This page covers a 63-residue minibinder modelled against a DUF6933 domain-containing protein from Oscillospiraceae; the target sequence used may be only one domain of it.

Target sequence: MELGLIFPLQRFLHQKPPPYGSEIGRYFCWDLHVIQLRGRNCLLAVQCHSRYAFVRFDVPGLLWADLPGLFRAGLTDSLTAAGFGPAKIEAYLQTAGEVRLTRTHGRREVAFLNRAWEDVLALDTCLDASGRKRNNPWPI

Starting binder sequence: MKSAVIFIILPDGDVYVLPIKEGEKPSESDFSPADGAKELYKTEEGRKIYEKMKEILDKIVEQ

A model of the two together, with the target as the first chain:
Amino acid sequence: MELGLIFPLQRFLHQKPPPYGSEIGRYFCWDLHVIQLRGRNCLLAVQCHSRYAFVRFDVPGLLWADLPGLFRAGLTDSLTAAGFGPAKIEAYLQTAGEVRLTRTHGRREVAFLNRAWEDVLALDTCLDASGRKRNNPWPI
Amino acid sequence: MKSAVIFIILPDGDVYVLPIKEGEKPSESDFSPADGAKELYKTEEGRKIYEKMKEILDKIVEQ
């Protein structure tokens, strides 16, 4: 499993620049960002082949220390919600194997990651501007 | 936009779906609990993303 860290995420984690990715196929390659939504730190992940995207909202600082675990749990919940069975999800994670932190997997992948970020941020602004009652659908 | 649907996982494990409609801003009414496979099929782009992700998972579980 290759987790490509965009530069803001490397800085957020206080990581040294990771090595370039080495996977020839992109089936086990994801590019990750740390974004702010409602003033909370969130994990954004985008699959480098399918462009499947998910966000983990409001990640506590403690969980960032286990980025592999943080990612796998989010992926499992997202794919379950998308209708994929637990056996297929488990097989994907087992076949993907040990997590390696890498640089992002290319300019196209970074552009898609940043576009997904812009789309999610539009929701944050719209929630504030929508005149939604004082009830916040976010758990904060 | 390139992404048709984004899954948003809350700290308690609940999953919300944000459908991305080209040329439209998302609203509070668009932000709903997950009905993920159905939401992915609503647009050509979402369908392509799902089919590619399914291809990956199916190819790995070849038995």

Every structure and every binding outcome below came from computation; nothing was measured at the bench.

The modelled site on the target combined a strand edge around V55, a greasy surface that included Y52, F54, A81, F84 and Y92, and a loop region running through S130 to W138. The starting binder met it with three elements. Its first strand, I6 to L10, paired with the target strand at V55 and F57. Its helix, from about I49 to V61, lay over Y52, F84 and Y92. Its loops and remaining strands reached toward A122, L123, S130 and W138. Each variant was compared with the current lead, at first the starting design, and its changes were carried forward only if it was predicted to do better.

The first variant was I6F/F7M, two neighbors in the binder's first strand. I6 sat against the target's F54, A116 and V120. F7 touched Y52, A81 and A82, and its backbone paired with V55. The predicted effect on target engagement was a reduction relative to the current lead, which stayed unchanged. F6 reached L44, A53, A116, D119 and V120, while M7 kept the backbone pairing but lost Y52. Losing an aromatic partner for Y52 may have mattered, though the two changes can't be separated.

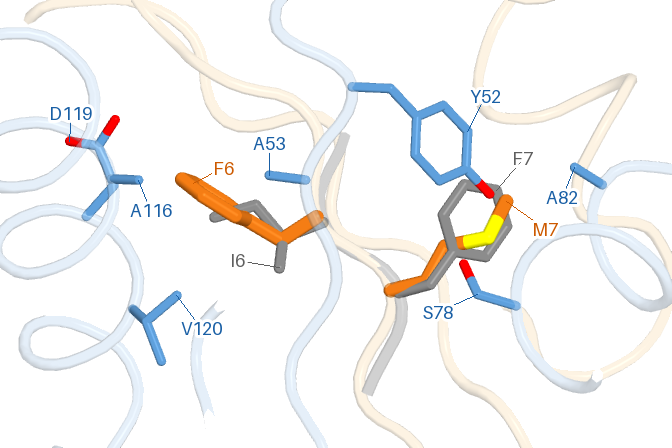
Close-up of I6F/F7M, with the old side chains in gray, the new ones in orange and target residues including Y52, A53, A82 and A116 in blue. In every panel, a dashed line is a polar contact in that particular model; the text goes by what most predictions agree on, which may be fewer bonds.

Next came I49A, near the start of the binder's helix, where I49 rested on the target's Y52. Relative to the current lead, I49A seemed to disfavor complex formation in the prediction, and it was not kept. A49 only grazed S50, R51 and Y52. Alanine is much smaller than isoleucine, so the likely cost was lost hydrophobic contact with Y52. This change stood alone, so the result belongs to position 49.

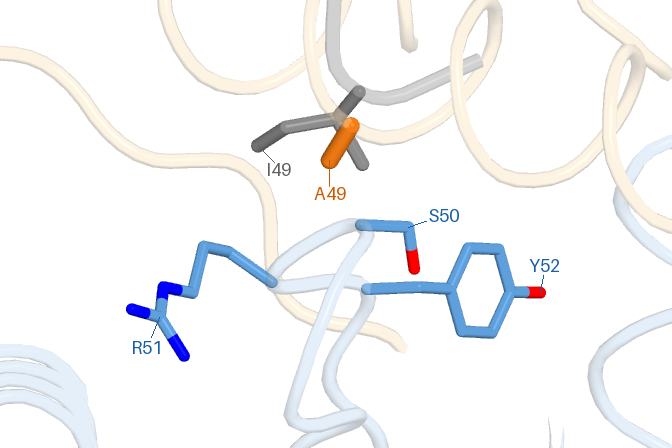
Close-up of I49A beside the target's S50, R51 and Y52.

The M53I/D58K variant altered two helix positions. M53 lay among the target's S50, Y52, F84 and Y92, and D58 formed a salt bridge with K88. So here's the deal with this one: it was predicted to bind the target worse, and the lead stayed put. I53 held on to Y52 and F84 only, and K58 made no lasting contact. Lysine has the same charge as K88, so the lost attraction was probably part of the problem, with an unknown share due to M53I.

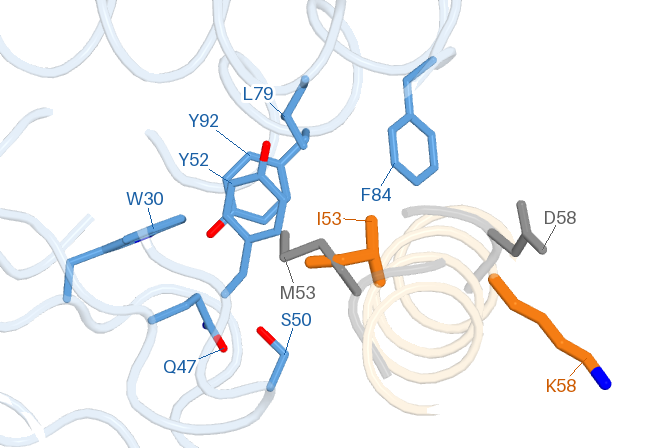
Close-up of M53I/D58K near the target's S50, Y52, F84 and Y92.

K59E reversed the charge of a residue near the end of the helix, where K59 leaned on the target's Y27. With this change on board, the binder's engagement with the target was expected to be preserved, neither better nor worse, and K59 stayed in the lead. E59 still touched Y27 and also hydrogen-bonded to it. Either long polar side chain could apparently serve beside this tyrosine.

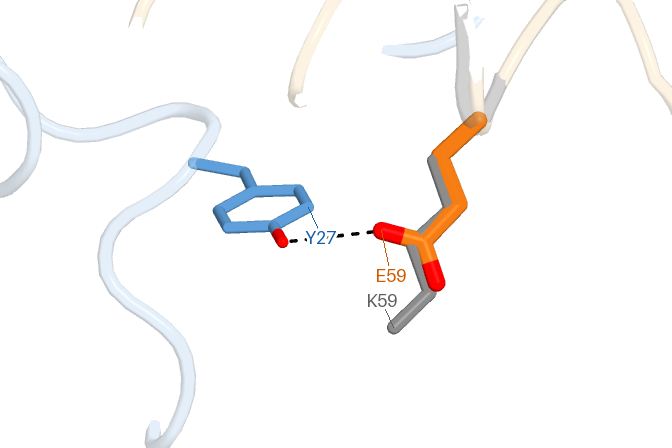
Close-up of K59E at the target's Y27.

The L10I/E55Y variant paired a change at the end of the first strand with one in the helix. L10 packed against the target's F57 and W138, and E55 hydrogen-bonded to H49. Benchmarked against the current lead, the variant ranked equally for predicted binding, so neither change was carried forward. I10 moved its contact to G131, and Y55 merely brushed Y27. Isoleucine is about as greasy as leucine, which may explain the tolerance at position 10, but a gain and a loss could also have cancelled out.

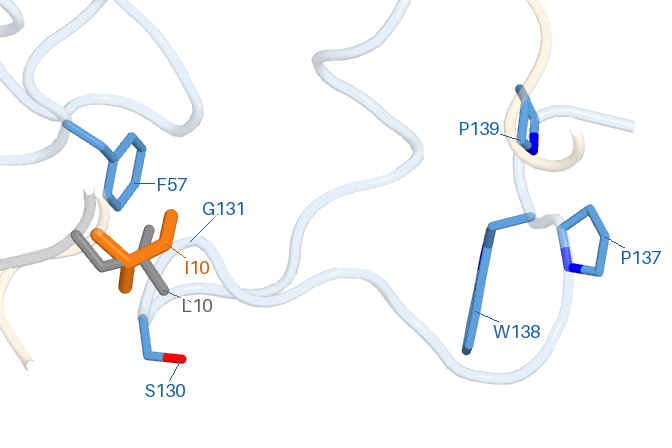
Close-up of L10I, with the target's F57, G131 and W138 among the residues drawn.

E28W/Y50E combined a loop change with a helix change. E28 hydrogen-bonded to the target's S130, and Y50 sat against F84. Swapped into the current lead, the pair was predicted to impair binding, and the lead was retained. W28 settled on N136 and P137, while E50 had only slight contact with F84. A charged glutamate is a poor stand-in for tyrosine beside a phenylalanine, a plausible reason that leaves the tryptophan's role open.

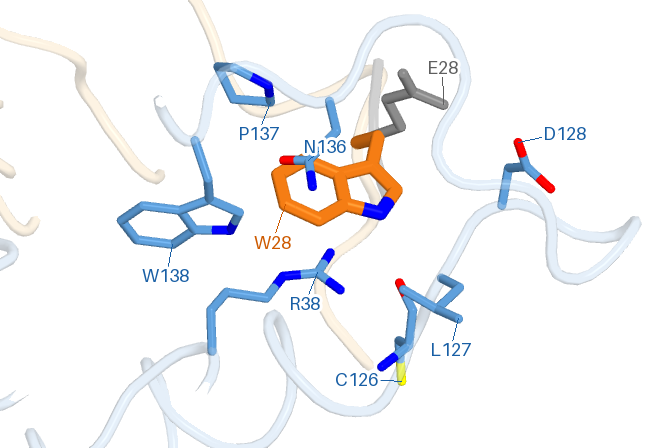
Close-up of E28W, with the target's N136, P137 and W138 among the residues drawn.

V5L/S27E touched the start of the first strand and a loop. V5 had only light contact with the target's A53, and S27 was similarly marginal near L123 and C126. The predicted effect on target engagement was an improvement over the current lead, and both changes were carried forward. L5 still only skimmed A53, and E27 had no steady contact. Elsewhere, the binder's E45 formed a salt bridge with R51 and L40 reached A82, while the backbone bond from G36 to A81 disappeared. The contacts at the two changed positions don't explain the gain.

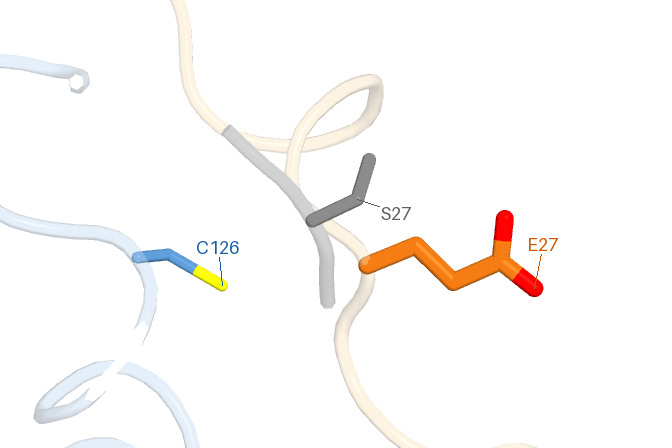
Close-up of S27E near the target's C126.

I8Q/E28R was built on that new lead. I8 packed on the target's V55 from the first strand, and E28, in its loop, now lay against K133. Relative to the current lead, the variant seemed to disfavor complex formation strongly in the prediction, and it was dropped. Q8 turned up against W138, and R28 sat close to R132, a residue of like charge. Repulsion there is a reasonable suspect, as is the polar glutamine replacing a greasy residue; the pair doesn't say which weighed more.

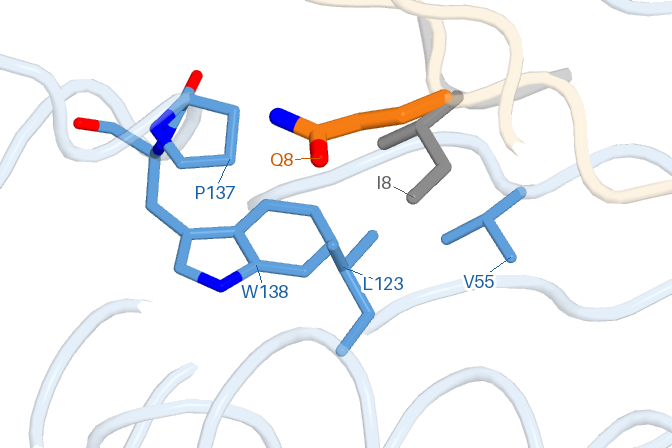
Close-up of I8Q, with the target's V55, L123, P137 and W138 drawn.

Y16W/K59V joined the second strand to the end of the helix. Y16 hydrogen-bonded to the target's R132, and K59 packed on Y27. So here's the deal with the Y16W/K59V variant: it was predicted to bind the target worse, and the lead didn't change. W16 gained broad contact with R132, K133 and W138, but V59 had no steady contact at all. Valine is too short and nonpolar to replace the long polar side chain near Y27, which may account for some of the loss.

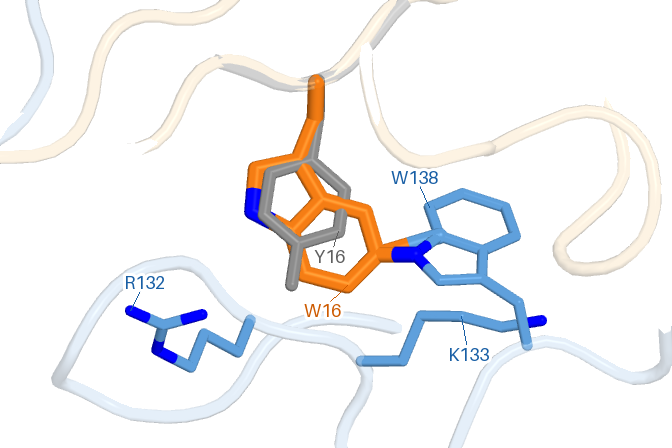
Close-up of Y16W against the target's R132, K133 and W138.

F7Y/I9V returned to the first strand. F7 touched the target's Y52, F54, S78 and A82, with backbone bonds to A53 and V55. I9 covered F54, R56, G74, D77 and S78, with backbone bonds to V55 and F57. With both changes in place, the binder's engagement with the target was expected to be impaired, and neither was kept. Y7 made the same contacts as F7, while V9 kept its backbone bonds but gave up F54 and G74. The smaller valine's lost contact is one possible reason, but the added hydroxyl on Y7 can't be ruled out.

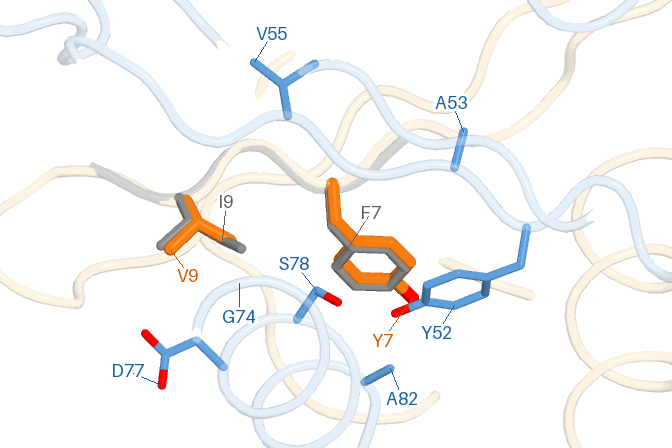
Close-up of F7Y/I9V, with the target's Y52, V55, D77 and S78 among the residues drawn.

In L10M/D58E, L10 touched the target's F57, G131 and R132, and D58 held its salt bridge with K88. Benchmarked against the current lead, the variant ranked lower for predicted binding, leaving the lead as it was. M10 kept F57 alone, and E58 preserved the salt bridge. Since the charge pairing survived, the reduced contact at position 10 is the more visible candidate, though glutamate's extra length could also have played a part.

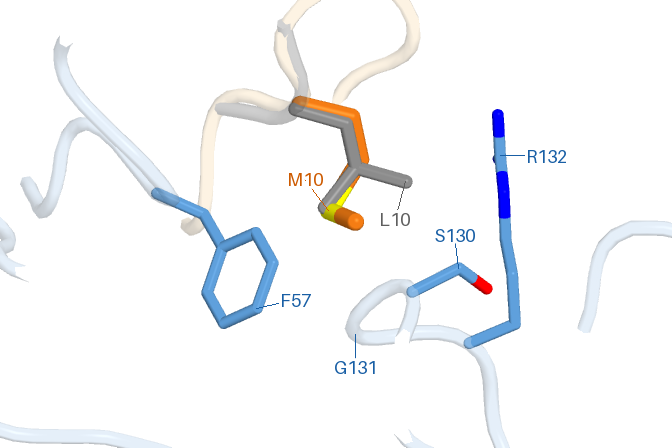
Close-up of L10M near the target's F57, S130, G131 and R132.

F31L was a single change in the binder's third strand, where F31 lay on the target's L123, L127 and K133. Swapped into the current lead, it was predicted to boost binding, and L31 was carried forward. L31 kept its contact with K133 and added a hydrogen bond to it through the binder's own backbone, while its packing on L123 and L127 fell away. D14 also came to rest on R132 and W138. Leucine is smaller than phenylalanine but still greasy, so less bulk may have let this edge settle better.

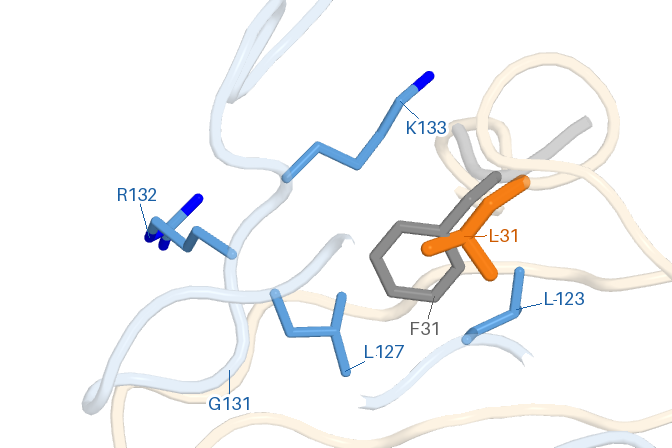
Close-up of F31L, with the target's L123, L127 and K133 among the residues drawn.

I20R/D30S changed two loop residues. I20 packed on the target's D119, while D30 had no steady contact. The predicted effect on target engagement was a reduction relative to the current lead, so I20 and D30 remained. R20 made no lasting contact despite carrying a charge opposite to D119's, and S30 only grazed K133. Losing a greasy contact without gaining a charge pair may explain the drop, although D14 also lost R132 and W138 and the two changes were tested together.

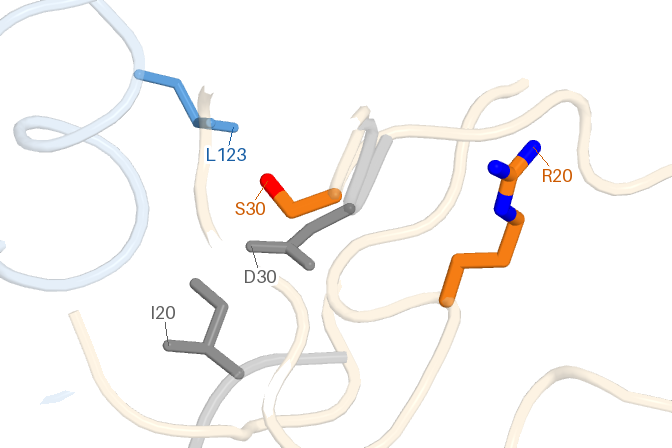
Close-up of I20R/D30S near the target's L123, with the old binder laid onto the new pose.

G36L/Y50D paired a loop change with one in the helix. G36 shared a backbone hydrogen bond with the target's A81, and Y50 packed on A82 and F84. Relative to the current lead, the variant seemed to disfavor complex formation by a wide margin in the prediction, and it was set aside. The modelled pose shifted, L36 found no steady contact, and D50 only skimmed F84. A short, charged aspartate can't supply tyrosine's aromatic contact, though the bulkier residue at 36 may have done as much harm.

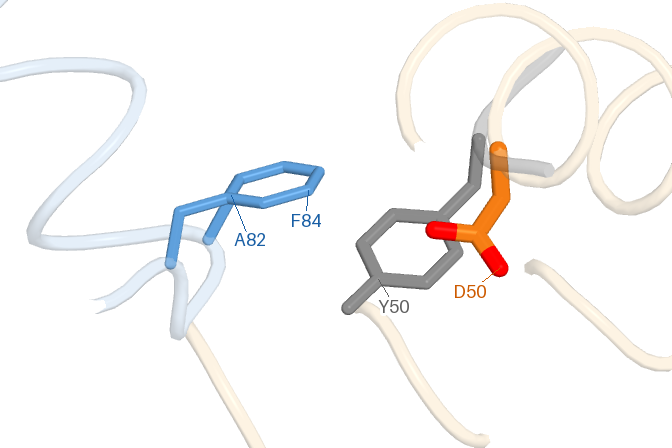
Close-up of Y50D beside the target's A82 and F84.

K59E came up again, now on a lead that carried V5L, S27E and F31L. In this setting K59 both packed on the target's Y27 and hydrogen-bonded to it. So here's the deal with the K59E variant: it was predicted to bind the target about the same, and lysine stayed. E59 made the same two kinds of contact with Y27, which fits the near-identical outcome. Beside this tyrosine, a long polar side chain seemed to matter more than the sign of its charge.

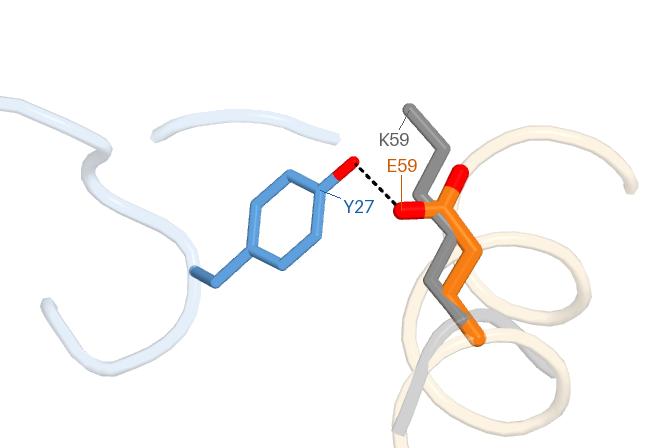
Close-up of K59E at the target's Y27, on the later lead.

I9V/D35Q brought valine back to position 9 with a new partner. I9 lay on the target's F54, G74, D77 and S78, with backbone bonds to V55 and F57, and D35 barely met A81. With both changes in place, the binder's engagement with the target was expected to be enhanced, and both were carried forward. V9 kept the backbone bonds and touched R56, D77 and S78, while Q35 now packed on A81. E28 also hydrogen-bonded to the backbone of R134. Neutral glutamine may suit the surface at A81 better than charged aspartate, but the gain can't be assigned to either change.

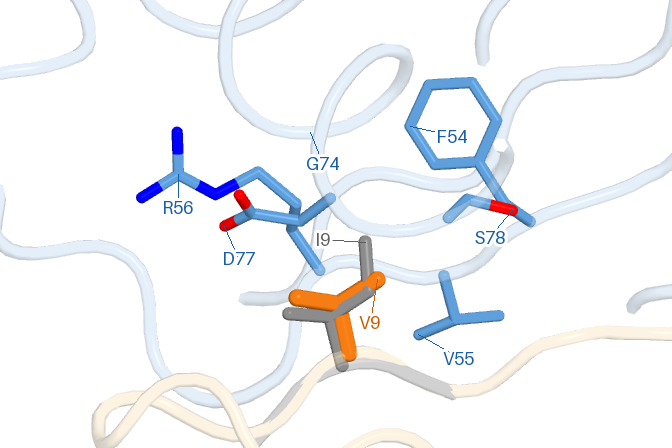
Close-up of I9V, with the target's F54, V55, R56, D77 and S78 among the residues drawn.

K2P/V9P placed prolines in the binder's opening loop and first strand. K2 had slight contact with the target's R115 and D119; V9 held backbone bonds to V55 and F57 and packed on R56, D77 and S78. Benchmarked against the current lead, the variant ranked far lower for predicted binding, and the lead stood. The modelled pose was different: P2 touched nothing steadily, and P9 ended up on A53 and A116. Proline generally fits poorly into paired strands, so V9P was the likelier culprit, though this pair alone couldn't settle it.

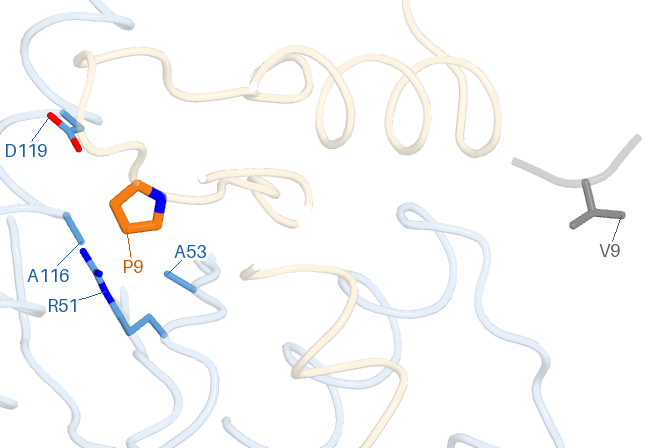
Close-up of V9P, with the old binder laid onto the new pose and the target's R51, A53, A116 and D119 drawn.

V9P was then tested by itself, against the same backbone bonds to the target's V55 and F57 and the same side-chain contacts with R56, D77 and S78. Swapped into the current lead, it was predicted to impair binding severely, and V9 was retained. P9 had no steady target contact, the pose shifted, and I6 lost A53 and A116. With no second change involved, the damage can be assigned to proline at position 9, most simply because it broke the strand pairing.

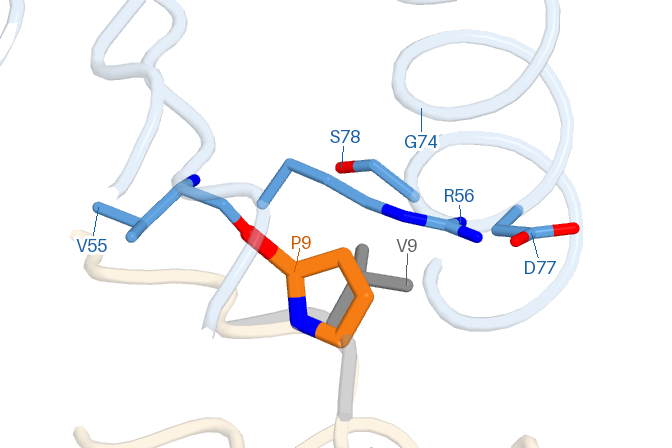
Close-up of V9P near the target's V55, R56, G74, D77 and S78.

The overall best was therefore the lead carrying V5L, I9V, S27E, F31L and D35Q, which was predicted to bind far better than the starting design.

Final binder sequence: MKSALIFIVLPDGDVYVLPIKEGEKPEESDLSPAQGAKELYKTEEGRKIYEKMKEILDKIVEQ

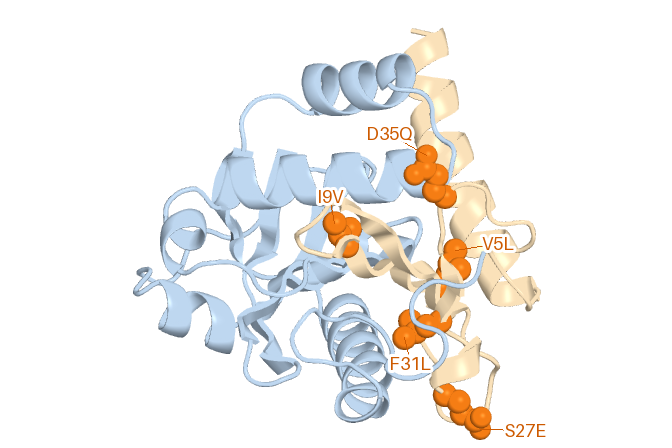
The whole final complex, with the target in pale blue, the binder in pale orange and the side chains that differ from the start shown as orange spheres.

Taken together, the predictions favor a binder that pairs its first strand with the target's A53, V55 and F57 and keeps that strand greasy. Phenylalanine is the best-supported choice at position 7, beside Y52, F54 and A82, though both alternatives were tested alongside other changes. Position 9 accepted isoleucine or valine, but proline there was clearly harmful. Position 10 calls for a greasy side chain near F57, with leucine the safest choice; isoleucine held level in a pair, and methionine was in a pair that fell.

On the helix, position 49 needs a side chain larger than alanine to cover Y52. Methionine at 53 and tyrosine at 50 are favored beside Y52, F84 and Y92, and acidic replacements for Y50 appeared only in variants that lost ground. An acidic residue at 58 pairs with K88, though keeping that salt bridge didn't rescue the variant with glutamate. Position 59 took lysine or glutamate equally well next to Y27. I56, L57 and I60 also cover this greasy surface, but no variant tested them.

Around R132 and K133, the final model places acidic D12 and D14, with Y16 and E28 adding hydrogen bonds to the nearby loop. Arginine or tryptophan at 28 is best avoided, with the caution that both were tested in pairs. Leucine at 31 has firmer support over phenylalanine, since that change stood alone. I20 is worth keeping near D119, and G36 is better left small, again on paired evidence. The benefits that came with V5L/S27E and I9V/D35Q remain shared within each pair until the changes are tested singly.